# A minibinder against a Poribacteria methyltransferase domain protein

The target is the ribosomal RNA large subunit methyltransferase K/L-like methyltransferase domain-containing protein from Poribacteria bacterium.

Target sequence: MIEKSNNQFALLTFAGLAKIAAEELNPSDKKKIQVHHLPNYDLSILSLSETDTSRLSFLKTVEDVFWLMGQLPLSKKVHLHQLPERIQKEQLLMGISLKNSLFHPTKPKQPSFNCFVKQDQDYPIYRRTIAQRMRSAVAQAFPKWKIRDPSSIEIWGFYIRRQLHLAFRLSDNRLRYHSKSPSHRPGALRPTIAASMVKIANLLPNDRIIDPMCGTGMILSEVIHQQSNSSNNLIGGDIDERAVTLAQKRLSQYYLHLQNWDARQLPVEPNSVDCIICNLPFGNRFSSTQENKNLYNQLITNWVTKLKKKGRMVLLTADTKSLEYALNQKRLRWEYRCKVKVLGTWASIYLIELTLDTTR

Starting binder: DDDDADIDFDALPGSRRVRAAARRLYDRLKADGDPWSLRLLRQVARVIRDPDRFAEALRLLYRANGLGEEFERAVA

The predicted pose of the binder on its target:
């Protein structure tokens, strides 16, 4: 046996969210994390204490969680001959035991598996070849396990800087989609991005919170999930009546106010809102940015009047120039918090706090 | 096949307390009628021969069944 005990885990997030996910896991630990950049994703490798390990299944900002079974230097195809030594029965059984202990146990009648590879760049060794050799190693360890998609057991290879990290997937779609409902709707904000915006907002239990352009209610849903007793102070609206109807359906079991409105003229009292959290429209690719600039000016002008003196906004947009222009025109202090990939487009999350840029 | 083989509890790695904890979990899972968890325990018992790794796998199996505190008491 050449296998070593390994307490290393990996968090897969959308690109840009690695730091937020690490803070969600342990806000008081400033331990450095090793972040690797993949297409559209970040992979964070962490050594975790028992306490932090028990928190993995509660993460809201993370797409997947993995246990690292080992690694393999991989610069030549012949190195793949070492995979059976790195993917052994003991490791596979430990991975299953971890999954069942930390996440929702599955009890399949027949064990099934598959193997997948993500890489940071193109290599002479094809990703498909690596995945097939990993499947062969698993099949050698457990000949009675069947290859299926979907499968109850997933082994991932993260091929990064000529190193193959062998990872046992602990999570499933519940972690990334925040429900067992149908898969993510095209065009809708991803739950982990919405959760990251809510994390940035740093909400207090009695905060009055508005999503002025709520769409189908993903941000509102994440506020409720992170602040289970605050739905009474949660308000949302959208100009599209169909979106409001869908949001009402999604959130039907909660006490909150959903309304069809024009976000440029929010129907709330001045100085009454603690936090605005909003995914701003990015505009049409063929439209000039002048339409966004005008819209963002109107939104910020109105929304500032609705916020309390110590109120704040968390805003997501791909049109950063239009937003920053509007914020600067109002002499608002803002922080760039992160850049995240949304539907193939880079977007930025901003925190704006009304009292931070005022004169003493 | 190997999934149906009885466990030789006296031959398991680890302390007397760890081996007794494995027997108790086996009996509990058998009474609960949980064939997947029994199969997993049988495979762990056959494959993981290092005492410390076996004890950790057993701890994880206890936790997966809501019995984590029972395990800690048993091996204290």
């Amino acid at each position: 046996m050449i296998e070593k005990s390994n307490n290393q885990f990996a968090l897969l997030t959308f690109a840009g969210l690695a730091k937020i996910a690490a803070e969600e896991l342990n806000p008081s630990d400033k331990k450095k994390i090793q972040v690797h950049h993949l297409p559209n994703y970040d992979l964070s490798i962490l050594s975790l204490s028992e306490t932090d390990t028990s928190r993995l299944s509660f993460l809201k900002t993370v797409e997947d969680v993995f246990w690292l079974m080992g690694q393999l230097p991989l610069s030549k195809k012949v190195h793949l001959h070492q995979l059976p030594e790195r993917i052994q029965k003991e490791q596979l059984l430990m991975g299953i035991s971890l999954k069942n202990s930390l996440f929702h146990p599955t009890k399949p009648k027949q064990p099934s598996f598959n193997c997948f590879v993500k890489q940071d760049q193109d290599y002479p060794i094809y990703r498909r070849t690596i995945a097939q050799r990993m499947r062969s190693a698993v099949a050698q360890a457990f000949p009675k396990w069947k290859i299926r998609d979907p499968s109850s057991i997933e082994i991932w290879g993260f091929y990064i800087r000529r190193q193959l990290h062998l990872a046992f997937r602990l999570s499933d779609n519940r972690l990334r989609y925040h429900s067992k409902s149908p898969s993510h709707r095209p065009g809708a904000l991803r739950p982990t991005i919405a959760a990251s915006m809510v994390k940035i907002a740093n909400l207090l239990p009695n905060d009055r919170i508005i999503d002025p352009m709520c769409g189908t209610g993903m941000i509102l849903s994440e506020v409720i999930h992170q602040q289970s007793n605050s739905s009474n102070n949660l308000i949302g609206g959208d100009i599209d009546e169909r979106a409001v109807t869908l949001a009402q359906k999604r959130l039907s079991q909660y006490y909150l106010h959903l309304q069809n409105w024009d976000a440029r003229q929010l129907p709330v009292e001045p100085n009454s809102v603690d936090c605005i959290i909003c995914n701003l429209p990015f505009g049409n690719r063929f439209s000039s940015t002048q339409e966004n600039k005008n819209l963002y000016n109107q939104l910020i002008t109105n929304w500032v009047t609705k916020l309390k003196k110590k109120g704040r906004m968390v805003l997501l947009t791909a049109d950063t120039k239009s937003l920053e222009y509007a914020l600067n025109q109002k002499r608002l202090r803002w922080e760039y918090r992160c850049k995240v990939k949304v539907l193939g487009t880079w977007a930025s999350i901003y925190l704006i706090e009304l009292t931070l840029d005022t004169t003493r | 096949d190997d999934d149906d083989a009885d466990i030789d509890f006296d031959a398991l790695p680890g302390s007397r307390r760890v081996r007794a904890a494995a027997r108790r979990l086996y009996d509990r899972l058998k009474a609960d009628g949980d064939p997947w968890s029994l199969r997993l325990l049988r495979q762990v018992a056959r494959v993981i021969r290092d005492p410390d790794r076996f004890a950790e796998a057993l701890r994880l199996l206890y936790r997966a069944n809501g019995l984590g505190e029972e395990f800690e008491r048993a091996v204290a």

All structures and effects on binding described here are computed predictions, not measurements.

## Helices 2 and 3 against the target's helical face

The first candidate changes the binder's P to E at position 35, in helix 2, and L to N at position 61, in helix 3. P35 has no stable target contact, and L61 only grazes target S97. Predicted binding strength is far higher than for the starting design.

N61 now hydrogen-bonds to target S97, while E35 finds no steady partner. An amide probably suits the serine hydroxyl better than leucine does, but neither replacement is tested alone. Both carry forward into the template, the best design so far, on which each new candidate is built.

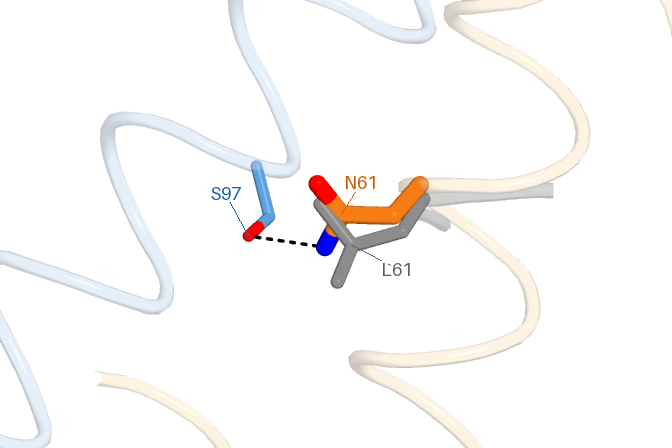
L to N at position 61 beside target S97, with the old side chain gray, the new one orange and target residues blue. In every panel, a dashed line is a polar contact in that particular model; only those that persist from model to model count as bonds in the text.

Next is Q to E at position 43, where the helix 2 glutamine rests against target L93. Modelled binding comes out about equal to the template's, so Q43 stays. The similarly shaped glutamate keeps that contact, suggesting that the side chain's carbons matter more here than its charge.

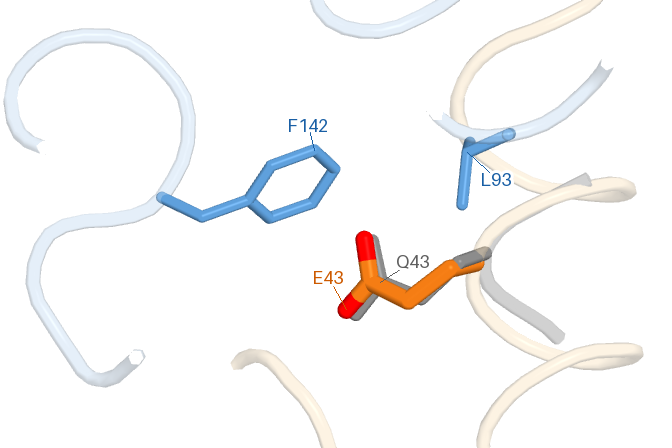
Q to E at position 43, with target L93 and F142.

On helix 3, R to K at position 53 replaces an arginine salt-bridged to target E90. In the prediction, this looks like neither a better nor a worse binder than the template. Lysine preserves the bridge, so either positive side chain seems to serve. Elsewhere, binder W36 trades target P111 for I96. The template keeps R53.

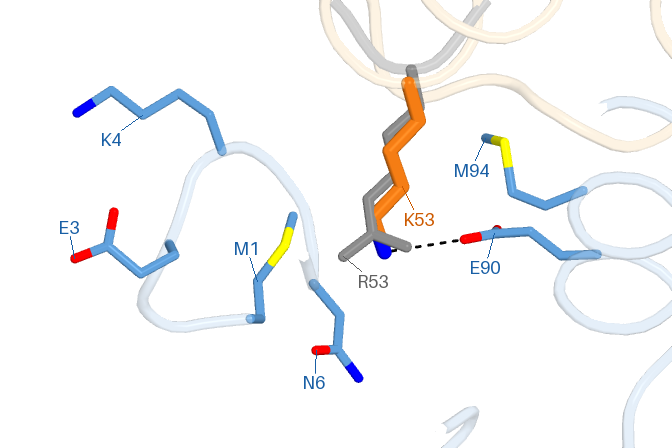
R to K at position 53, with target residues including E3, E90 and M94.

D to L at position 2 comes with L to T at position 60. D2 lies in a loop without lasting target contact, whereas L60, on helix 3, nestles against target S97, L98 and S101. Computed binding strength falls far below the template's, and both replacements are dropped.

The binder docks differently, with T60 against target P39 and G344 and hydrogen-bonded to the latter's backbone. L2 remains unengaged. Threonine is probably too short and polar to fill the leucine's place, although the pairing leaves the cause uncertain.

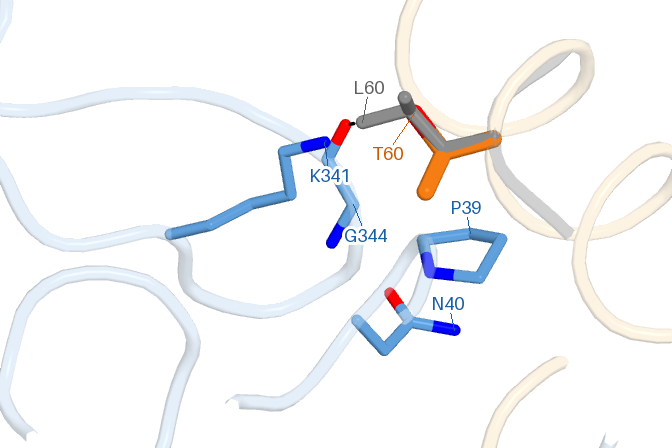
L to T at position 60, with the old binder laid onto the new pose near target P39, N40, K341 and G344.

A turn along helix 3, A to S at position 64 adds a hydroxyl to a side chain touching target N100. Predicted binding comes out weaker than the template's, so A64 stays. Serine touches the same residue, and the contacts do not explain the loss. Its lower helix propensity may contribute.

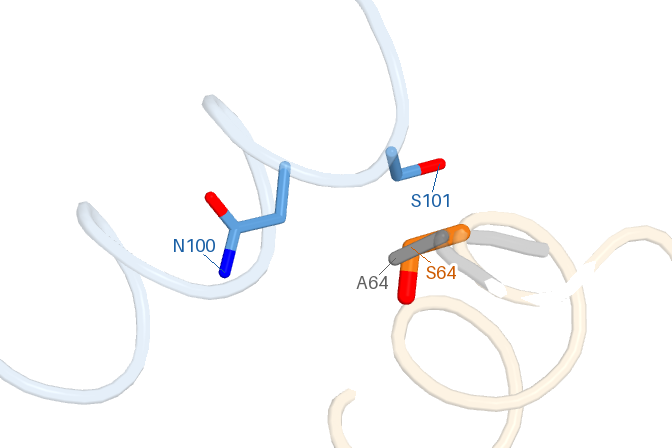
A to S at position 64, with target N100 and S101.

## Around target L93 and M94

A to Y at position 57 puts an aromatic ring where a helix 3 alanine meets target M94. This candidate is predicted to be a far worse binder than the template and is set aside.

Y57 reaches both M94 and S97 on the target, binder V44 settles against target L93, and binder R59 forms a salt bridge with target E50. These added contacts do not account for the drop. The ring may be too bulky for the helices to seat comfortably.

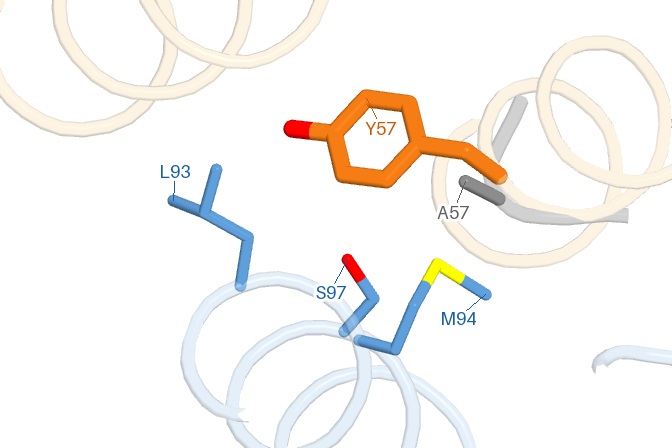
A to Y at position 57, with target L93, M94 and S97.

V to I at position 44 enlarges a helix 2 residue that just brushes target L93 and S97. Modelled binding strength seems level with the template, which retains V44. Isoleucine meets target L93 more fully, and binder W36 leaves target P111 while gaining I96 and N100. There appears to be room for the extra carbon, but little reward.

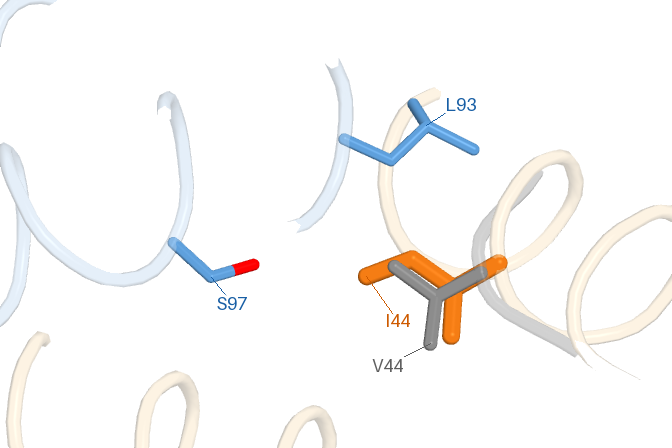
V to I at position 44, with target L93 and S97.

R to I at position 53 is paired with A to P at position 57. The old residues supply the salt bridge to target E90 and a contact with target M94, respectively. Computed binding comes out far weaker than the template's, and neither replacement is kept.

The binder cannot be placed reliably, so there are no new contacts to interpret. Isoleucine removes the charge and proline is likely to disrupt helix 3; either or both could be responsible.

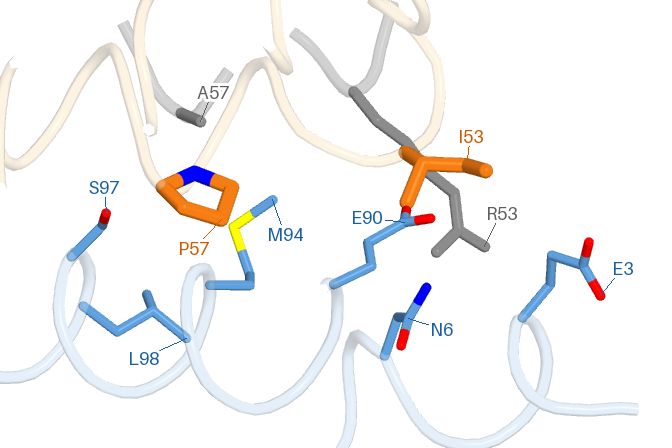
R to I at position 53 and A to P at position 57, laid onto the template's pose, with target residues including E90, M94 and S97.

## Helix 2 and the neighbouring contacts

R to W at position 39 replaces a helix 2 arginine in glancing contact with target K109. The candidate looks like a better binder than the template in the prediction. W39 lies against target W145, so the gain plausibly comes from burying aromatic surface, perhaps helped by removing a positive charge near the lysine. This becomes the template, carrying E35, W39 and N61.

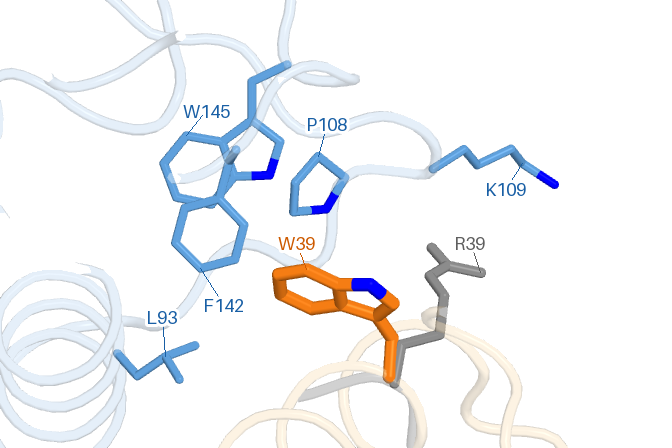
R to W at position 39, with target residues including K109, F142 and W145.

The next candidate combines R to H at position 46 with A to N at position 57. R46, on helix 2, sits near the similarly charged target K89, and in this template A57 only skims target M94 and S97. Predicted binding strength is level with the template, which stands.

H46 holds on to nothing on the target, and N57 hydrogen-bonds to target S97. Binder N61 already bonds to that serine in the template, so another partner may add little.

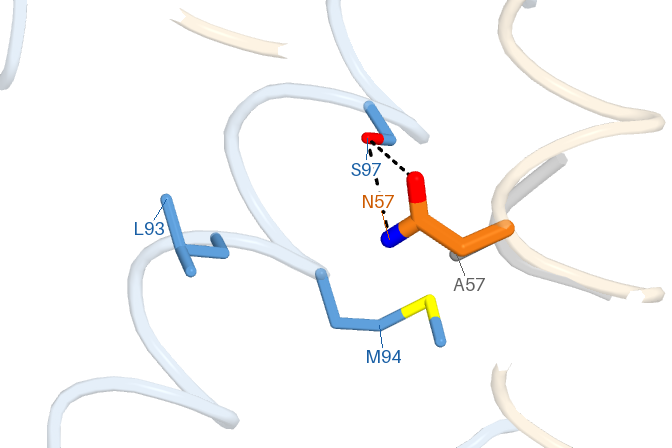
A to N at position 57, with target L93, M94 and S97.

L to M at position 40 alters the helix 2 residue that leans on target I96. Modelled binding comes out about equal to the template's, and L40 stays. Methionine spans target L93 and I96, while the backbone of binder A64 gains a hydrogen bond to target H104. Methionine's greater flexibility may offset its wider reach.

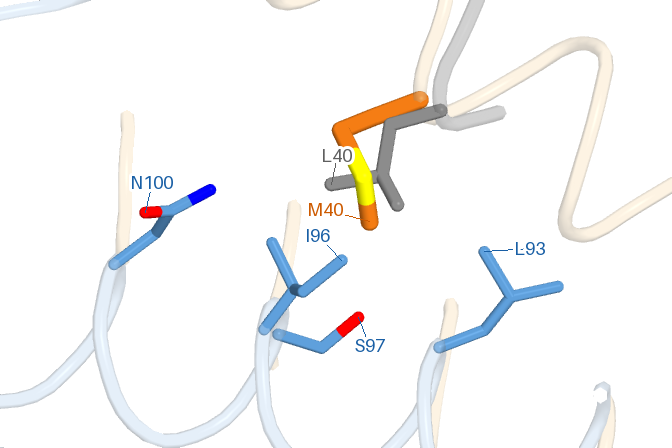
L to M at position 40, with target L93, I96, S97 and N100.

A to V at position 57 returns to the alanine lightly touching target M94 and S97. This is predicted to bind neither better nor worse than the template, so A57 remains. Valine sits more firmly against target M94. Taken with the asparagine and tyrosine candidates, this suggests room for a modest side chain but not a large ring.

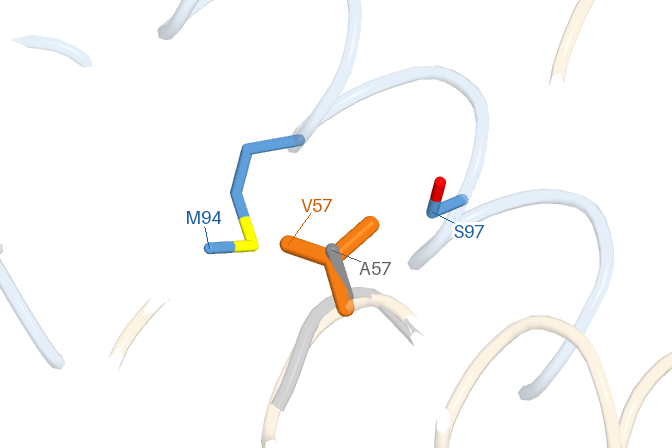
A to V at position 57, with target M94 and S97.

## Along the target from K107 to K89

D to T at position 34 comes with R to K at position 46. D34, in a loop, lies against target K107 and forms a salt bridge with it, while R46 is close to target K89. Computed binding strength seems level with the template, and neither replacement is adopted.

T34 still touches target K107 without the bridge, and K46 has no stable partner. Binder W36 gains target I96, and binder W39 gains target L93. The bridge may be worth little, or these contacts may compensate.

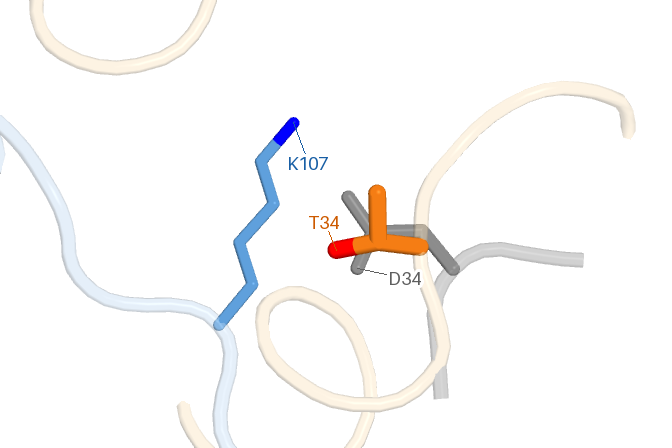
D to T at position 34, with target K107.

L to A at position 40 is paired with Q to I at position 43, both on helix 2. L40 rests on target I96, and Q43 on target L93. Modelled binding comes out far weaker than the template's, and both replacements are dropped.

The binder's placement is too uncertain to assign contacts. Alanine may be too short to cover target I96 as leucine and methionine do, and branched isoleucine may fit poorly where glutamine and glutamate serve. The two effects cannot be separated here.

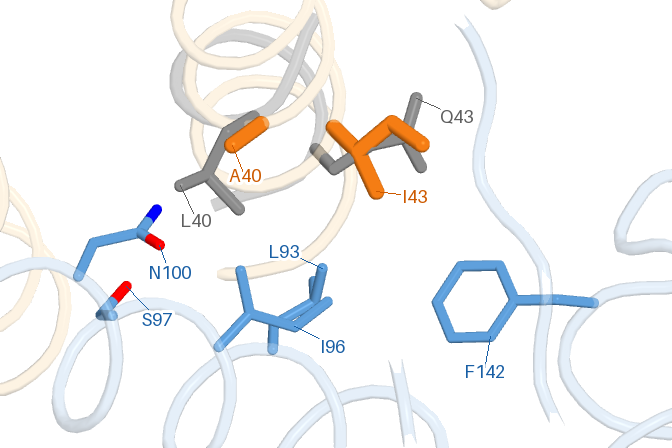
L to A at position 40 and Q to I at position 43, with target residues including L93, I96 and F142.

R to E at position 46 reverses the charge next to target K89. In the prediction, this looks like neither a better nor a worse binder than the template, so R46 stays. Like histidine and lysine, glutamate forms no lasting contact. This position probably faces mostly solvent, where charge effects are screened.

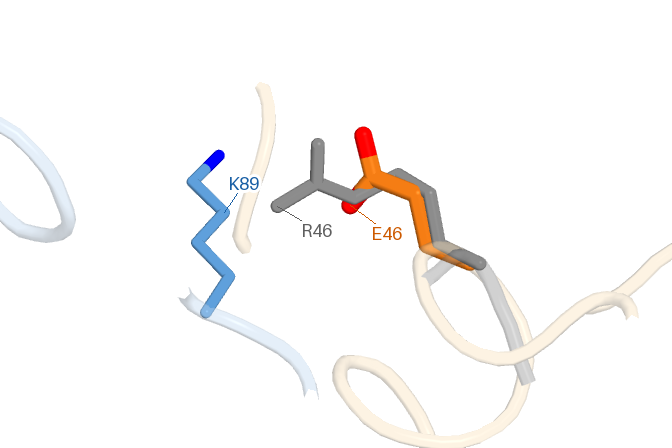
R to E at position 46, with target K89.

## The interface as a whole

The best design carries P to E at position 35, R to W at position 39 and L to N at position 61, and is predicted to bind far better than the start, with a confidently modelled interface.

Final binder: DDDDADIDFDALPGSRRVRAAARRLYDRLKADGDEWSLWLLRQVARVIRDPDRFAEALRLNYRANGLGEEFERAVA

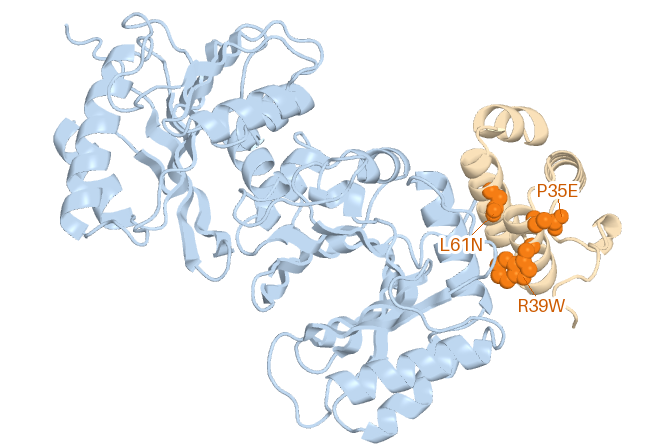
The final complex, with the target pale blue, the binder pale orange and side chains that differ from the start as orange spheres.

The predictions favor a largely hydrophobic face on binder helix 2: W36 against target K107, P108 and P111, tryptophan at 39 against target W145, leucine or methionine at 40 against target I96, and V47 against target K89, E90 and L93. Glutamine or glutamate serves at 43. Positions 36 and 47 are never varied, so their roles rest on the modelled structure alone.

On helix 3, they favor a positive side chain at 53 for target E90, a small or modest one at 57, leucine at 60 against target S97, L98 and S101, and alanine at 64. Asparagine at 61 pairs with target S97, though its benefit is seen only together with binder E35. The untested R63 bridges to target E50, and charge at 46 makes little difference.

The predictions argue against tyrosine at 57 and serine at 64 and, from paired replacements only, against alanine at 40, isoleucine at 43 or 53, proline at 57 and threonine at 60.